# Nanobody replacements at the surface of a MarR family regulator

The nanobody covered a surface formed by the end of a helix and its adjoining loop, a stretch of β-strands, and the start of a later helix. This surface belonged to a MarR family DNA-binding transcriptional regulator from Acetobacteraceae. All structures and binding effects described here were predicted by computation, and none was measured in a laboratory.

Target sequence: MVVHNGRNTRHDSPQSVALSLHAHAEAVAALHLTGLRRQFEAIRDIFGQDPPHRSREGLWVALEVLLAHLRGEQIAQRDLVVRANGLLSAPTLSRVVVALERQGLVTSKLAPGHARLKVLHPTKRALDILTARAEEAFGDFAKIMVSLEERLANKTEQPIEDGHPP

Starting nanobody, 121 residues: QVQLVESGGGLVQAGGSLRLSCAASGFTDDLYHMYWYRQAPGKEREWVAAINIYTDSTRYADSVKGRFTISRDNAKNTVYLQMNSLKPEDTAVYYCNVWIYVDDYTSDNYWGQGTQVTVSA

Modelled complex:
Amino acid sequence: MVVHNGRNTRHDSPQSVALSLHAHAEAVAALHLTGLRRQFEAIRDIFGQDPPHRSREGLWVALEVLLAHLRGEQIAQRDLVVRANGLLSAPTLSRVVVALERQGLVTSKLAPGHARLKVLHPTKRALDILTARAEEAFGDFAKIMVSLEERLANKTEQPIEDGHPP
Amino acid sequence: QVQLVESGGGLVQAGGSLRLSCAASGFTDDLYHMYWYRQAPGKEREWVAAINIYTDSTRYADSVKGRFTISRDNAKNTVYLQMNSLKPEDTAVYYCNVWIYVDDYTSDNYWGQGTQVTVSA
Repeated sequence: MVVHNGRNTRHDSPQSVALSLHAHAEAVAALHLTGLRRQFEAIRDIFGQDPPHRSREGLWVALEVLLAHLRGEQIAQRDLVVRANGLLSAPTLSRVVVALERQGLVTSKLAPGHARLKVLHPTKRALDILTARAEEAFGDFAKIMVSLEERLANKTEQPIEDGHPP
Repeated sequence: QVQLVESGGGLVQAGGSLRLSCAASGFTDDLYHMYWYRQAPGKEREWVAAINIYTDSTRYADSVKGRFTISRDNAKNTVYLQMNSLKPEDTAVYYCNVWIYVDDYTSDNYWGQGTQVTVSA
């Protein structure tokens, strides 16, 4: 069947379409739940039992700085303002960065070859905290993706050609 | 005491190739980034290429993508910059820059003295 914007769904049974939609929805929900649990764990690992008011913003900054670090990228506070895309004000980001510096999670240094541009790095402490669960976390996400692939593979055995739902 | 020695610079015709080396010594286990920068006369020092020592992730400035390749040799604590299809605008002093954790809270960085690359028309 040639696919158009108005794709003919008669080729798939209503039950097969619903099963595919629900399989994707289950996987997406599981990914969200896993992600939320990992965020709570990371906040607790970084900030302890009673995290501060801006702990989610703190985690976001820490992860942006971590990703830049792992990629060999130089990141300045002004880059965080751009990446926040209006969700966090520059004064809020400045206070969050200062708090992370005071907590020993982020450090700033003059960019190589610049007189005034400061770049942000994770401290070794923050690097160790944020990466400690990385393999376990990846495994949790990978299980969800494998499960979805298995369910969709079983669905592709659904006999569009046979016409029988089990 | 971290020491960096760049080598491999020289004079080359446009379209030619050079391989720069940066040998690091005196560093601790906590070396995590190595960079190449360059500075042409009358210009600001600019970033050229980066490698994360733990992940081997590499990045390049747009002006050198597809022509330059950064690589490393862990056994010799050496970073290389293979420069192909050289252009006169690549003429500059090339600097190695490394980043190291000094302790759990402190990073620092070190520069080599640079090596001159001159690309003739």

Numbering runs sequentially along each chain and follows no antibody scheme. In the starting model, CDR1 and CDR2 lay mainly against target residues His69 to Gln74, while CDR3 reached the strands around Lys109 and His121 and the helix bearing Lys124. Each trial was compared with the reference, the best design up to that point. Replaced residues always belong to the binder, and the partners named for them belong to the target.

## 1. Y105Q and S107A

In CDR3, Tyr105 rested against the target's Gly104 and Arg125, and the backbone of Ser107 hydrogen-bonded to Lys109. The double replacement was inferior by the score. Gln105 retained only the Gly104 contact, and Ala107 merely grazed Thr107 and Lys109. Either loss could have been responsible.

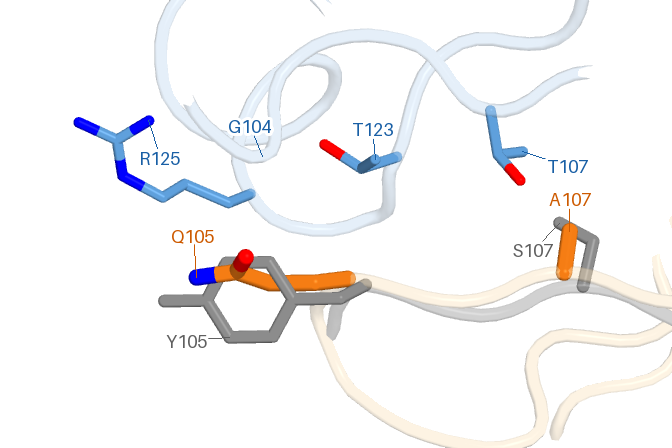
Y105Q and S107A beside target Gly104, Thr107, Thr123 and Arg125, with old side chains in gray, new ones in orange and target residues in blue. These views use one predicted model apiece and draw its polar contacts as dashes; only those that persist from model to model count as bonds in the text.

## 2. Y105D

Tyr105, the partner of Gly104 and Arg125, was next replaced alone by aspartate. By the score, the variant was far inferior, and it could not be placed reliably on the target. Although an acid might seem to suit a nearby arginine, this site probably favored the broad face of a ring.

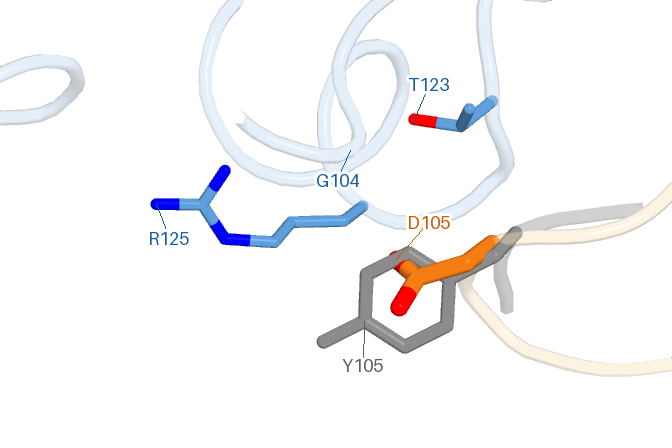
Y105D near target Gly104, Thr123 and Arg125.

## 3. Y101R and D104T

Tyr101 of CDR3 hydrogen-bonded to the backbone of Pro122 and lay against Thr123, Lys124 and Leu127. Asp104 made backbone-to-backbone bonds with Lys124 and Arg125, close to the like-charged Asp128. The pair proved far inferior by the score, with no dependable binding geometry. Arginine may have been repelled by this basic patch, but its effect could not be separated from that of threonine.

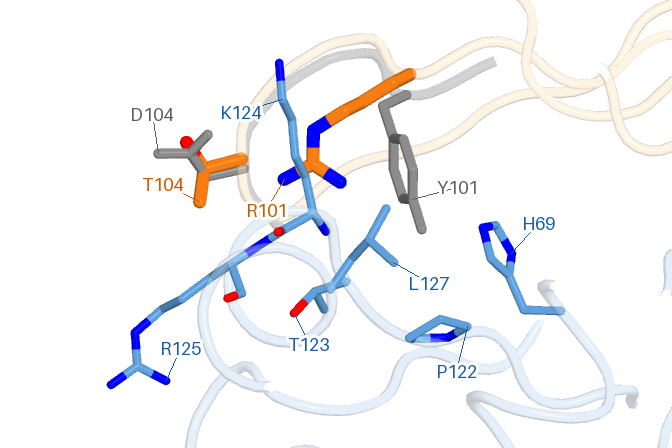
Y101R and D104T laid onto the earlier design's pose, with target His69, Pro122, Thr123, Lys124, Arg125 and Leu127.

## 4. N52F

Asn52 in CDR2 hydrogen-bonded to the backbone of His69 and Leu70 and also leaned on Leu70. Phenylalanine here was inferior by the score and left the pose uncertain. Exposed backbone at a helix end generally needs polar partners, and a bulky ring presumably could not stand in for the small amide.

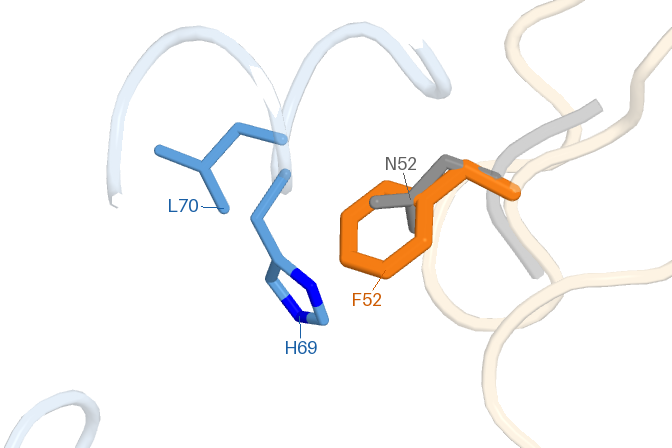
N52F beside target His69 and Leu70.

## 5. S57G

Ser57, also in CDR2, only brushed Leu70 and Arg71. The score judged glycine inferior. Gly57 had no lasting contact, and the binder's Tyr35, Asn52 and Tyr101 each lost a hydrogen bond, although its Tyr37 gained one to target Gln74 and its Glu44 paired with target Arg78. Added loop flexibility may have shifted the interface.

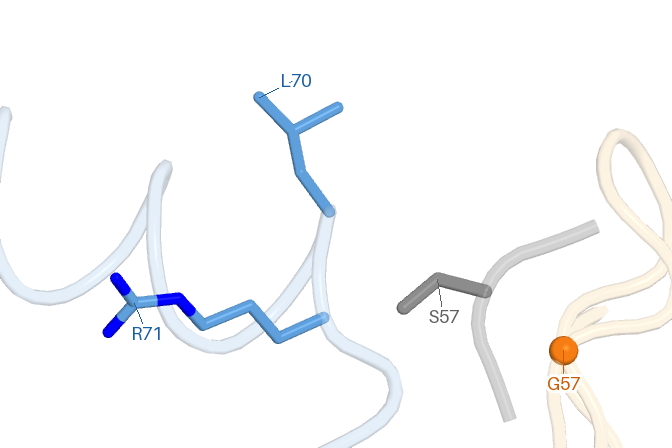
S57G near target Leu70 and Arg71.

## 6. Y35R and Y105G

Tyr35 in CDR1 covered Gly72 and hydrogen-bonded to Gln74, while Tyr105 lay on Gly104 and Arg125. Replacing both gave a design far inferior by the score, for which no trustworthy pose emerged. Ring contacts had probably been lost in two separate regions, though their individual costs remained unknown.

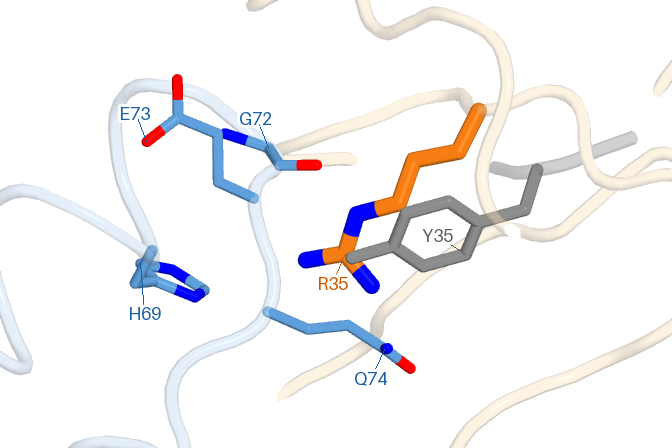
Y35R beside target His69, Gly72, Glu73 and Gln74.

## 7. D104E

Asp104, bonded through its backbone to Lys124 and Arg125, was lengthened to glutamate. The score was essentially unchanged, so the starting design remained the reference. Glu104 kept the backbone bond to Arg125 and also rested against that residue. A contact made through the main chain plausibly left room for side-chain variation.

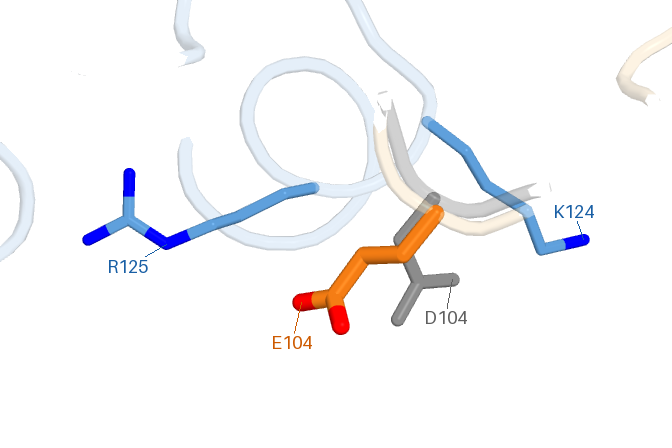
D104E next to target Lys124 and Arg125.

## 8. D30N and H33N

In CDR1, Asp30 formed a salt bridge with Lys124, and His33 bonded to the backbone of His69 while touching His69 and Gly72. The variant was comparable to the reference by the score and was not retained. Asn30 had no persistent partner, whereas Asn33 hydrogen-bonded to His69. Either both replacements mattered little, or their effects cancelled.

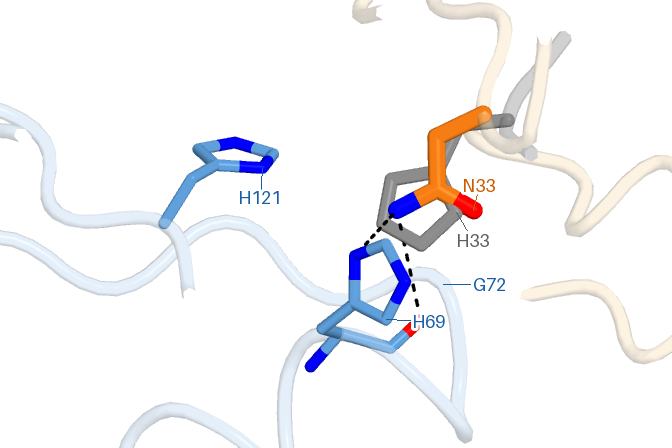
H33N among target His69, Gly72 and His121.

## 9. Y101E and D108R

Tyr101 contacted Pro122, Thr123, Lys124 and Leu127, and its CDR3 neighbor Asp108 formed a salt bridge with Lys109. This combination was far inferior by the score and yielded no convincing pose. It both removed a well-packed ring and set a positive charge opposite a lysine, and either change could have disrupted the interface.

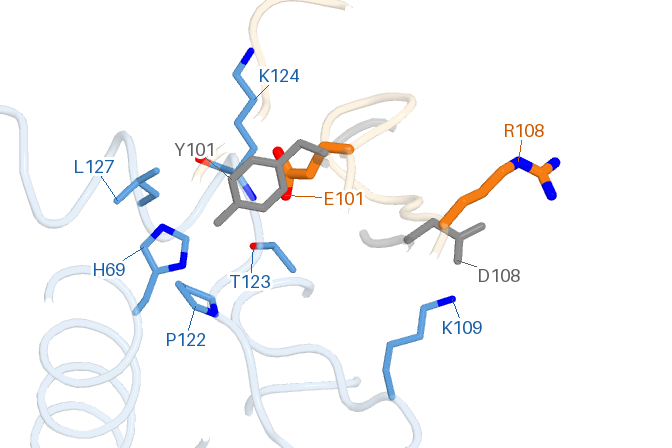
Y101E and D108R laid onto the earlier design's pose, with target His69, Lys109, Pro122, Thr123, Lys124 and Leu127.

## 10. D30Y and Y105V

These replacements removed Asp30, which paired with Lys124, and Tyr105, which met Gly104 and Arg125. The result was inferior by the score, and its placement on the target was doubtful. Valine may have been too short to substitute for the ring, but Tyr30 could also have contributed.

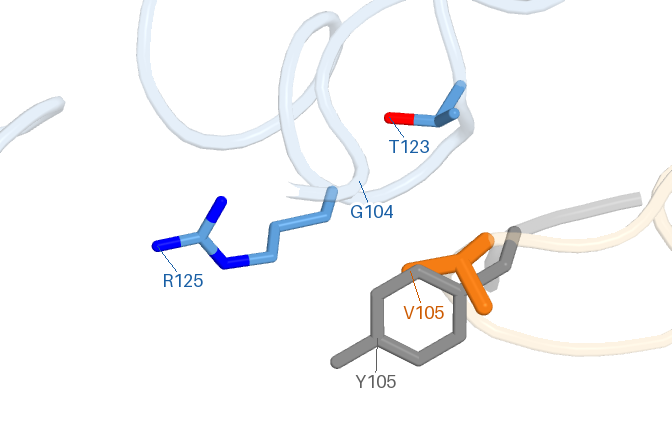
Y105V near target Gly104, Thr123 and Arg125.

## 11. H33N and D104S

His33, which touched His69 and Gly72, was replaced together with Asp104, which bonded to the backbone of Lys124 and Arg125 near Asp128. The design was superior by the score and became the reference, carrying both replacements forward.

Asn33 hydrogen-bonded to both the backbone and the side chain of His69, and the binder's Tyr101 gained a bond to that histidine while losing its Pro122 bond and Leu127 contact. Ser104 kept the backbone bond to Arg125 without bringing an acid near Asp128. Better polar pairing and reduced repulsion were both plausible causes, as neither replacement was tested alone.

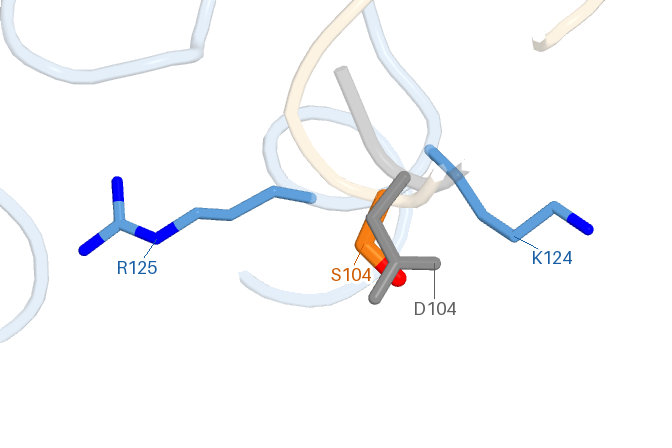
D104S next to target Lys124 and Arg125.

## 12. S107H

In the new reference, Ser107 touched His121 and hydrogen-bonded to Thr107 and the backbone of Pro122. Histidine was inferior by the score. It contacted Thr107, Lys109 and His121, but the Pro122 bond disappeared, as did a bond to target His69 from each of the binder's Asn33 and Tyr101. The larger side chain may have displaced these polar contacts.

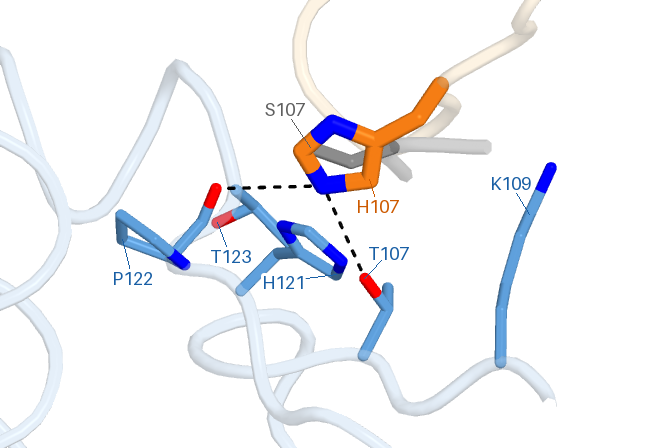
S107H among target Thr107, Lys109, His121, Pro122 and Thr123.

## 13. N33E

Asn33, bonded to the backbone and side chain of His69, was exchanged for glutamate. By the score this was far inferior, and no reliable pose was found. Unlike asparagine or histidine, a carboxylate cannot donate a hydrogen bond, so it was probably a poor partner for the exposed backbone carbonyls at the helix end.

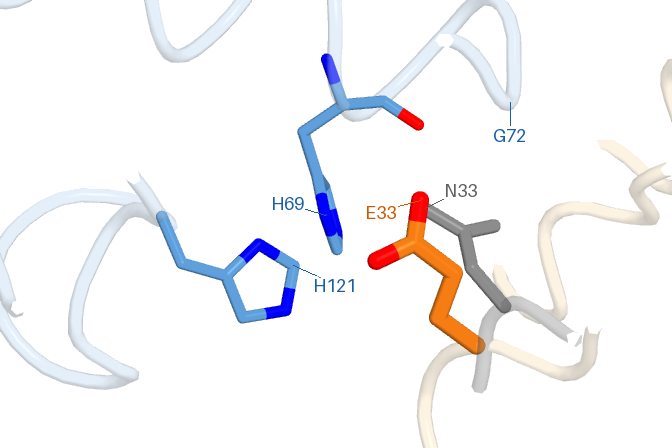
N33E beside target His69, Gly72 and His121.

## 14. N109Y

The binder's Asn109, in CDR3, made only glancing contact with the target's Lys109. Tyrosine was superior by the score and was kept in the reference from then on. Tyr109 hydrogen-bonded to Gln74 and His121 and lay against Lys109, Pro112, Val119 and His121. Its ring apparently filled unused space over the strands while its hydroxyl reached polar partners. The binder's Tyr35 also regained a bond to target Gln74, in place of one from Tyr37.

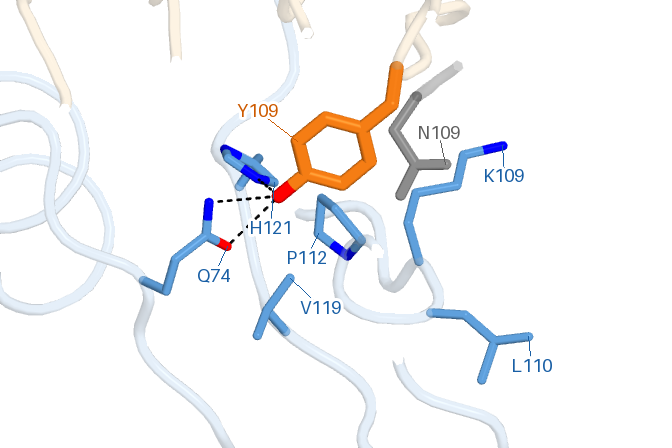
N109Y among target Gln74, Lys109, Leu110, Pro112, Val119 and His121.

## 15. N33L

Asn33, still hydrogen-bonded to His69, was replaced by the similarly sized leucine. The variant was inferior by the score. Leu33 touched His69 without bonding to it, and the binder's Trp99 lost contact with that histidine. Together with the glutamate result, this suggested that the position needed a hydrogen-bond donor.

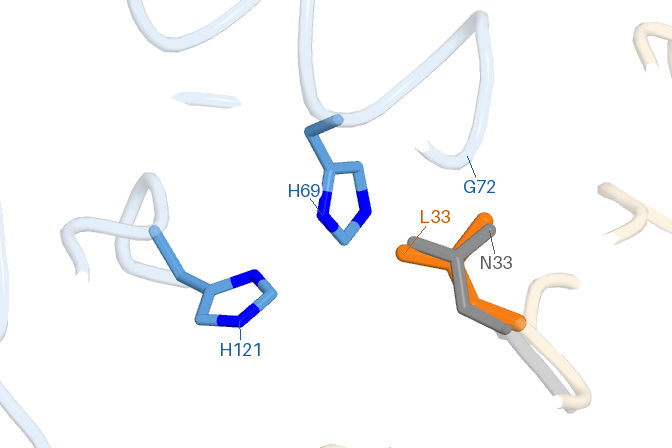
N33L beside target His69, Gly72 and His121.

## 16. D103S and Y105H

Asp103 in CDR3 scarcely reached Lys124, whereas Tyr105 rested on Gly104 and Arg125. The score placed the pair as inferior to the reference. Neither new residue held a stable contact, and the intervening Ser104 lost the backbone bonds it then made with Lys124 and Arg125. The loop tip seemed to have loosened, through either replacement or both.

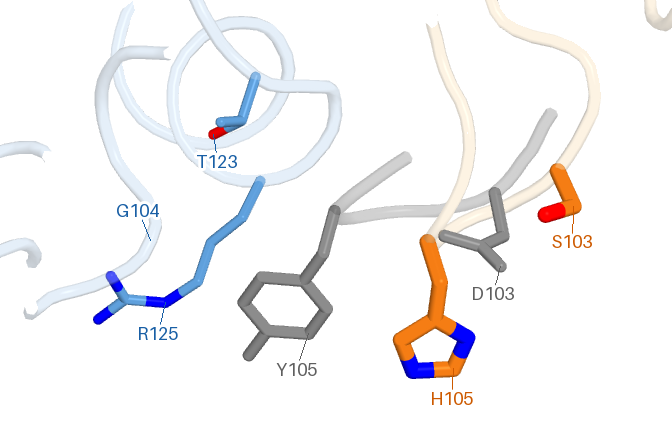
Y105H and D103S with target Gly104, Thr123 and Arg125.

## 17. N97D and D108E

Asn97 at the base of CDR3 touched Pro112, and Asp108 lay against Lys109 in a salt bridge. Together the replacements were inferior by the score. Asp97 still met Pro112, but Glu108 barely reached the lysine, and the binder's Tyr109 lost contact with target Val119. The salt bridge may have depended on side-chain length, although the new charge at position 97 could also have been costly.

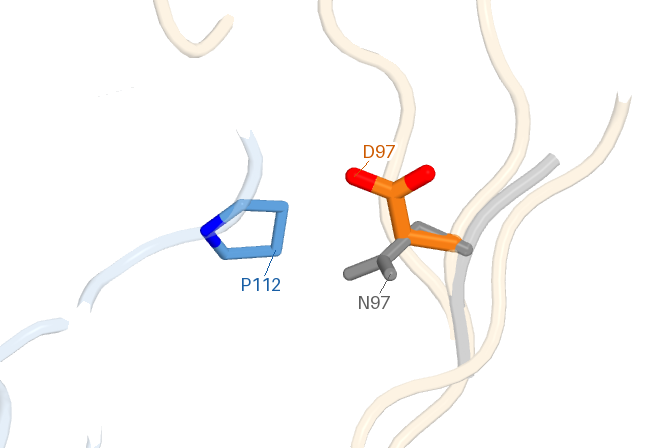
N97D beside target Pro112.

## 18. Y101Q

In this reference, Tyr101 bonded to His69 and the backbone of Pro122 and lay against His69, Thr123, Lys124 and Leu127. Glutamine proved inferior by the score. It retained the Thr123 contact and bonded to the backbone of Lys124, but the binder's Tyr32 lost its contacts with target His69 and Leu127. The tyrosine ring had probably bridged the two helices in a way that glutamine could not.

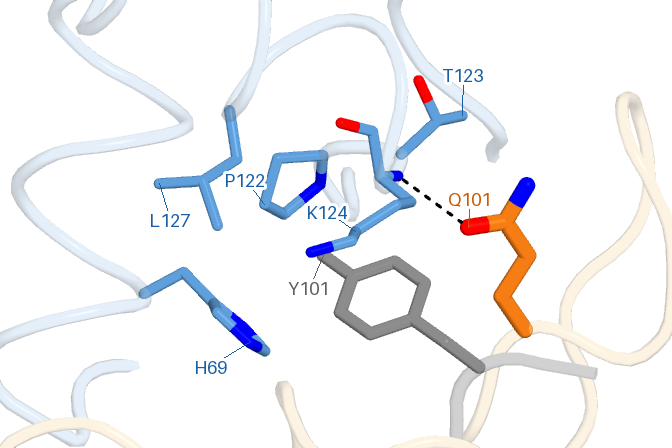
Y101Q among target His69, Pro122, Thr123, Lys124 and Leu127.

## The resulting design and the preferences of the target

The best design was that of trial 14, which carried H33N, D104S and N109Y. It was far superior to the start by the score, and its interface was predicted with moderate confidence.

Final nanobody: QVQLVESGGGLVQAGGSLRLSCAASGFTDDLYNMYWYRQAPGKEREWVAAINIYTDSTRYADSVKGRFTISRDNAKNTVYLQMNSLKPEDTAVYYCNVWIYVDSYTSDYYWGQGTQVTVSA

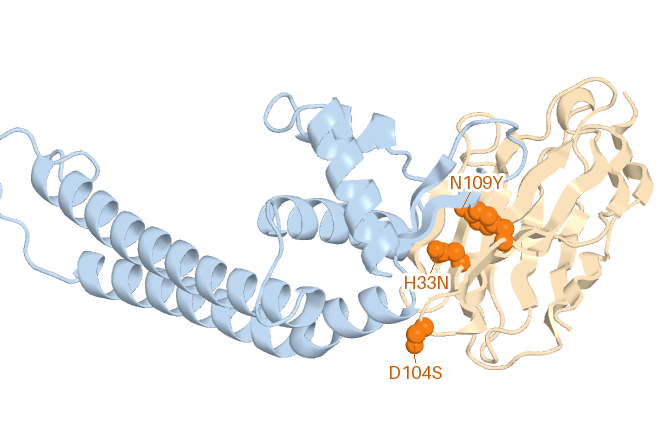
The whole final complex, with the target in pale blue, the binder in pale orange and the side chains that differ from the start as orange spheres.

At the helix end formed by target His69 and Leu70, the predictions favored compact hydrogen-bond donors, namely asparagine at binder positions 33 and 52, accompanied by the untested Thr55. Over the broader surfaces they favored tyrosine: binder position 101 between target His69 and Leu127, position 105 against Gly104 and Arg125, and position 109 over the strands around His121. The binder's Tyr32, Tyr37, Trp99 and Trp111 added aromatic contacts but were never varied.

Serine at binder positions 104 and 107 and aspartate at 108, opposite target Lys109, also belonged to the preferred design, although much of that evidence came from paired replacements. The changes to avoid, according to the predictions, were an acidic or nonpolar residue at position 33, a bulky nonpolar ring at 52, glycine at 57, histidine at 107, and loss of the tyrosine at 101 or 105.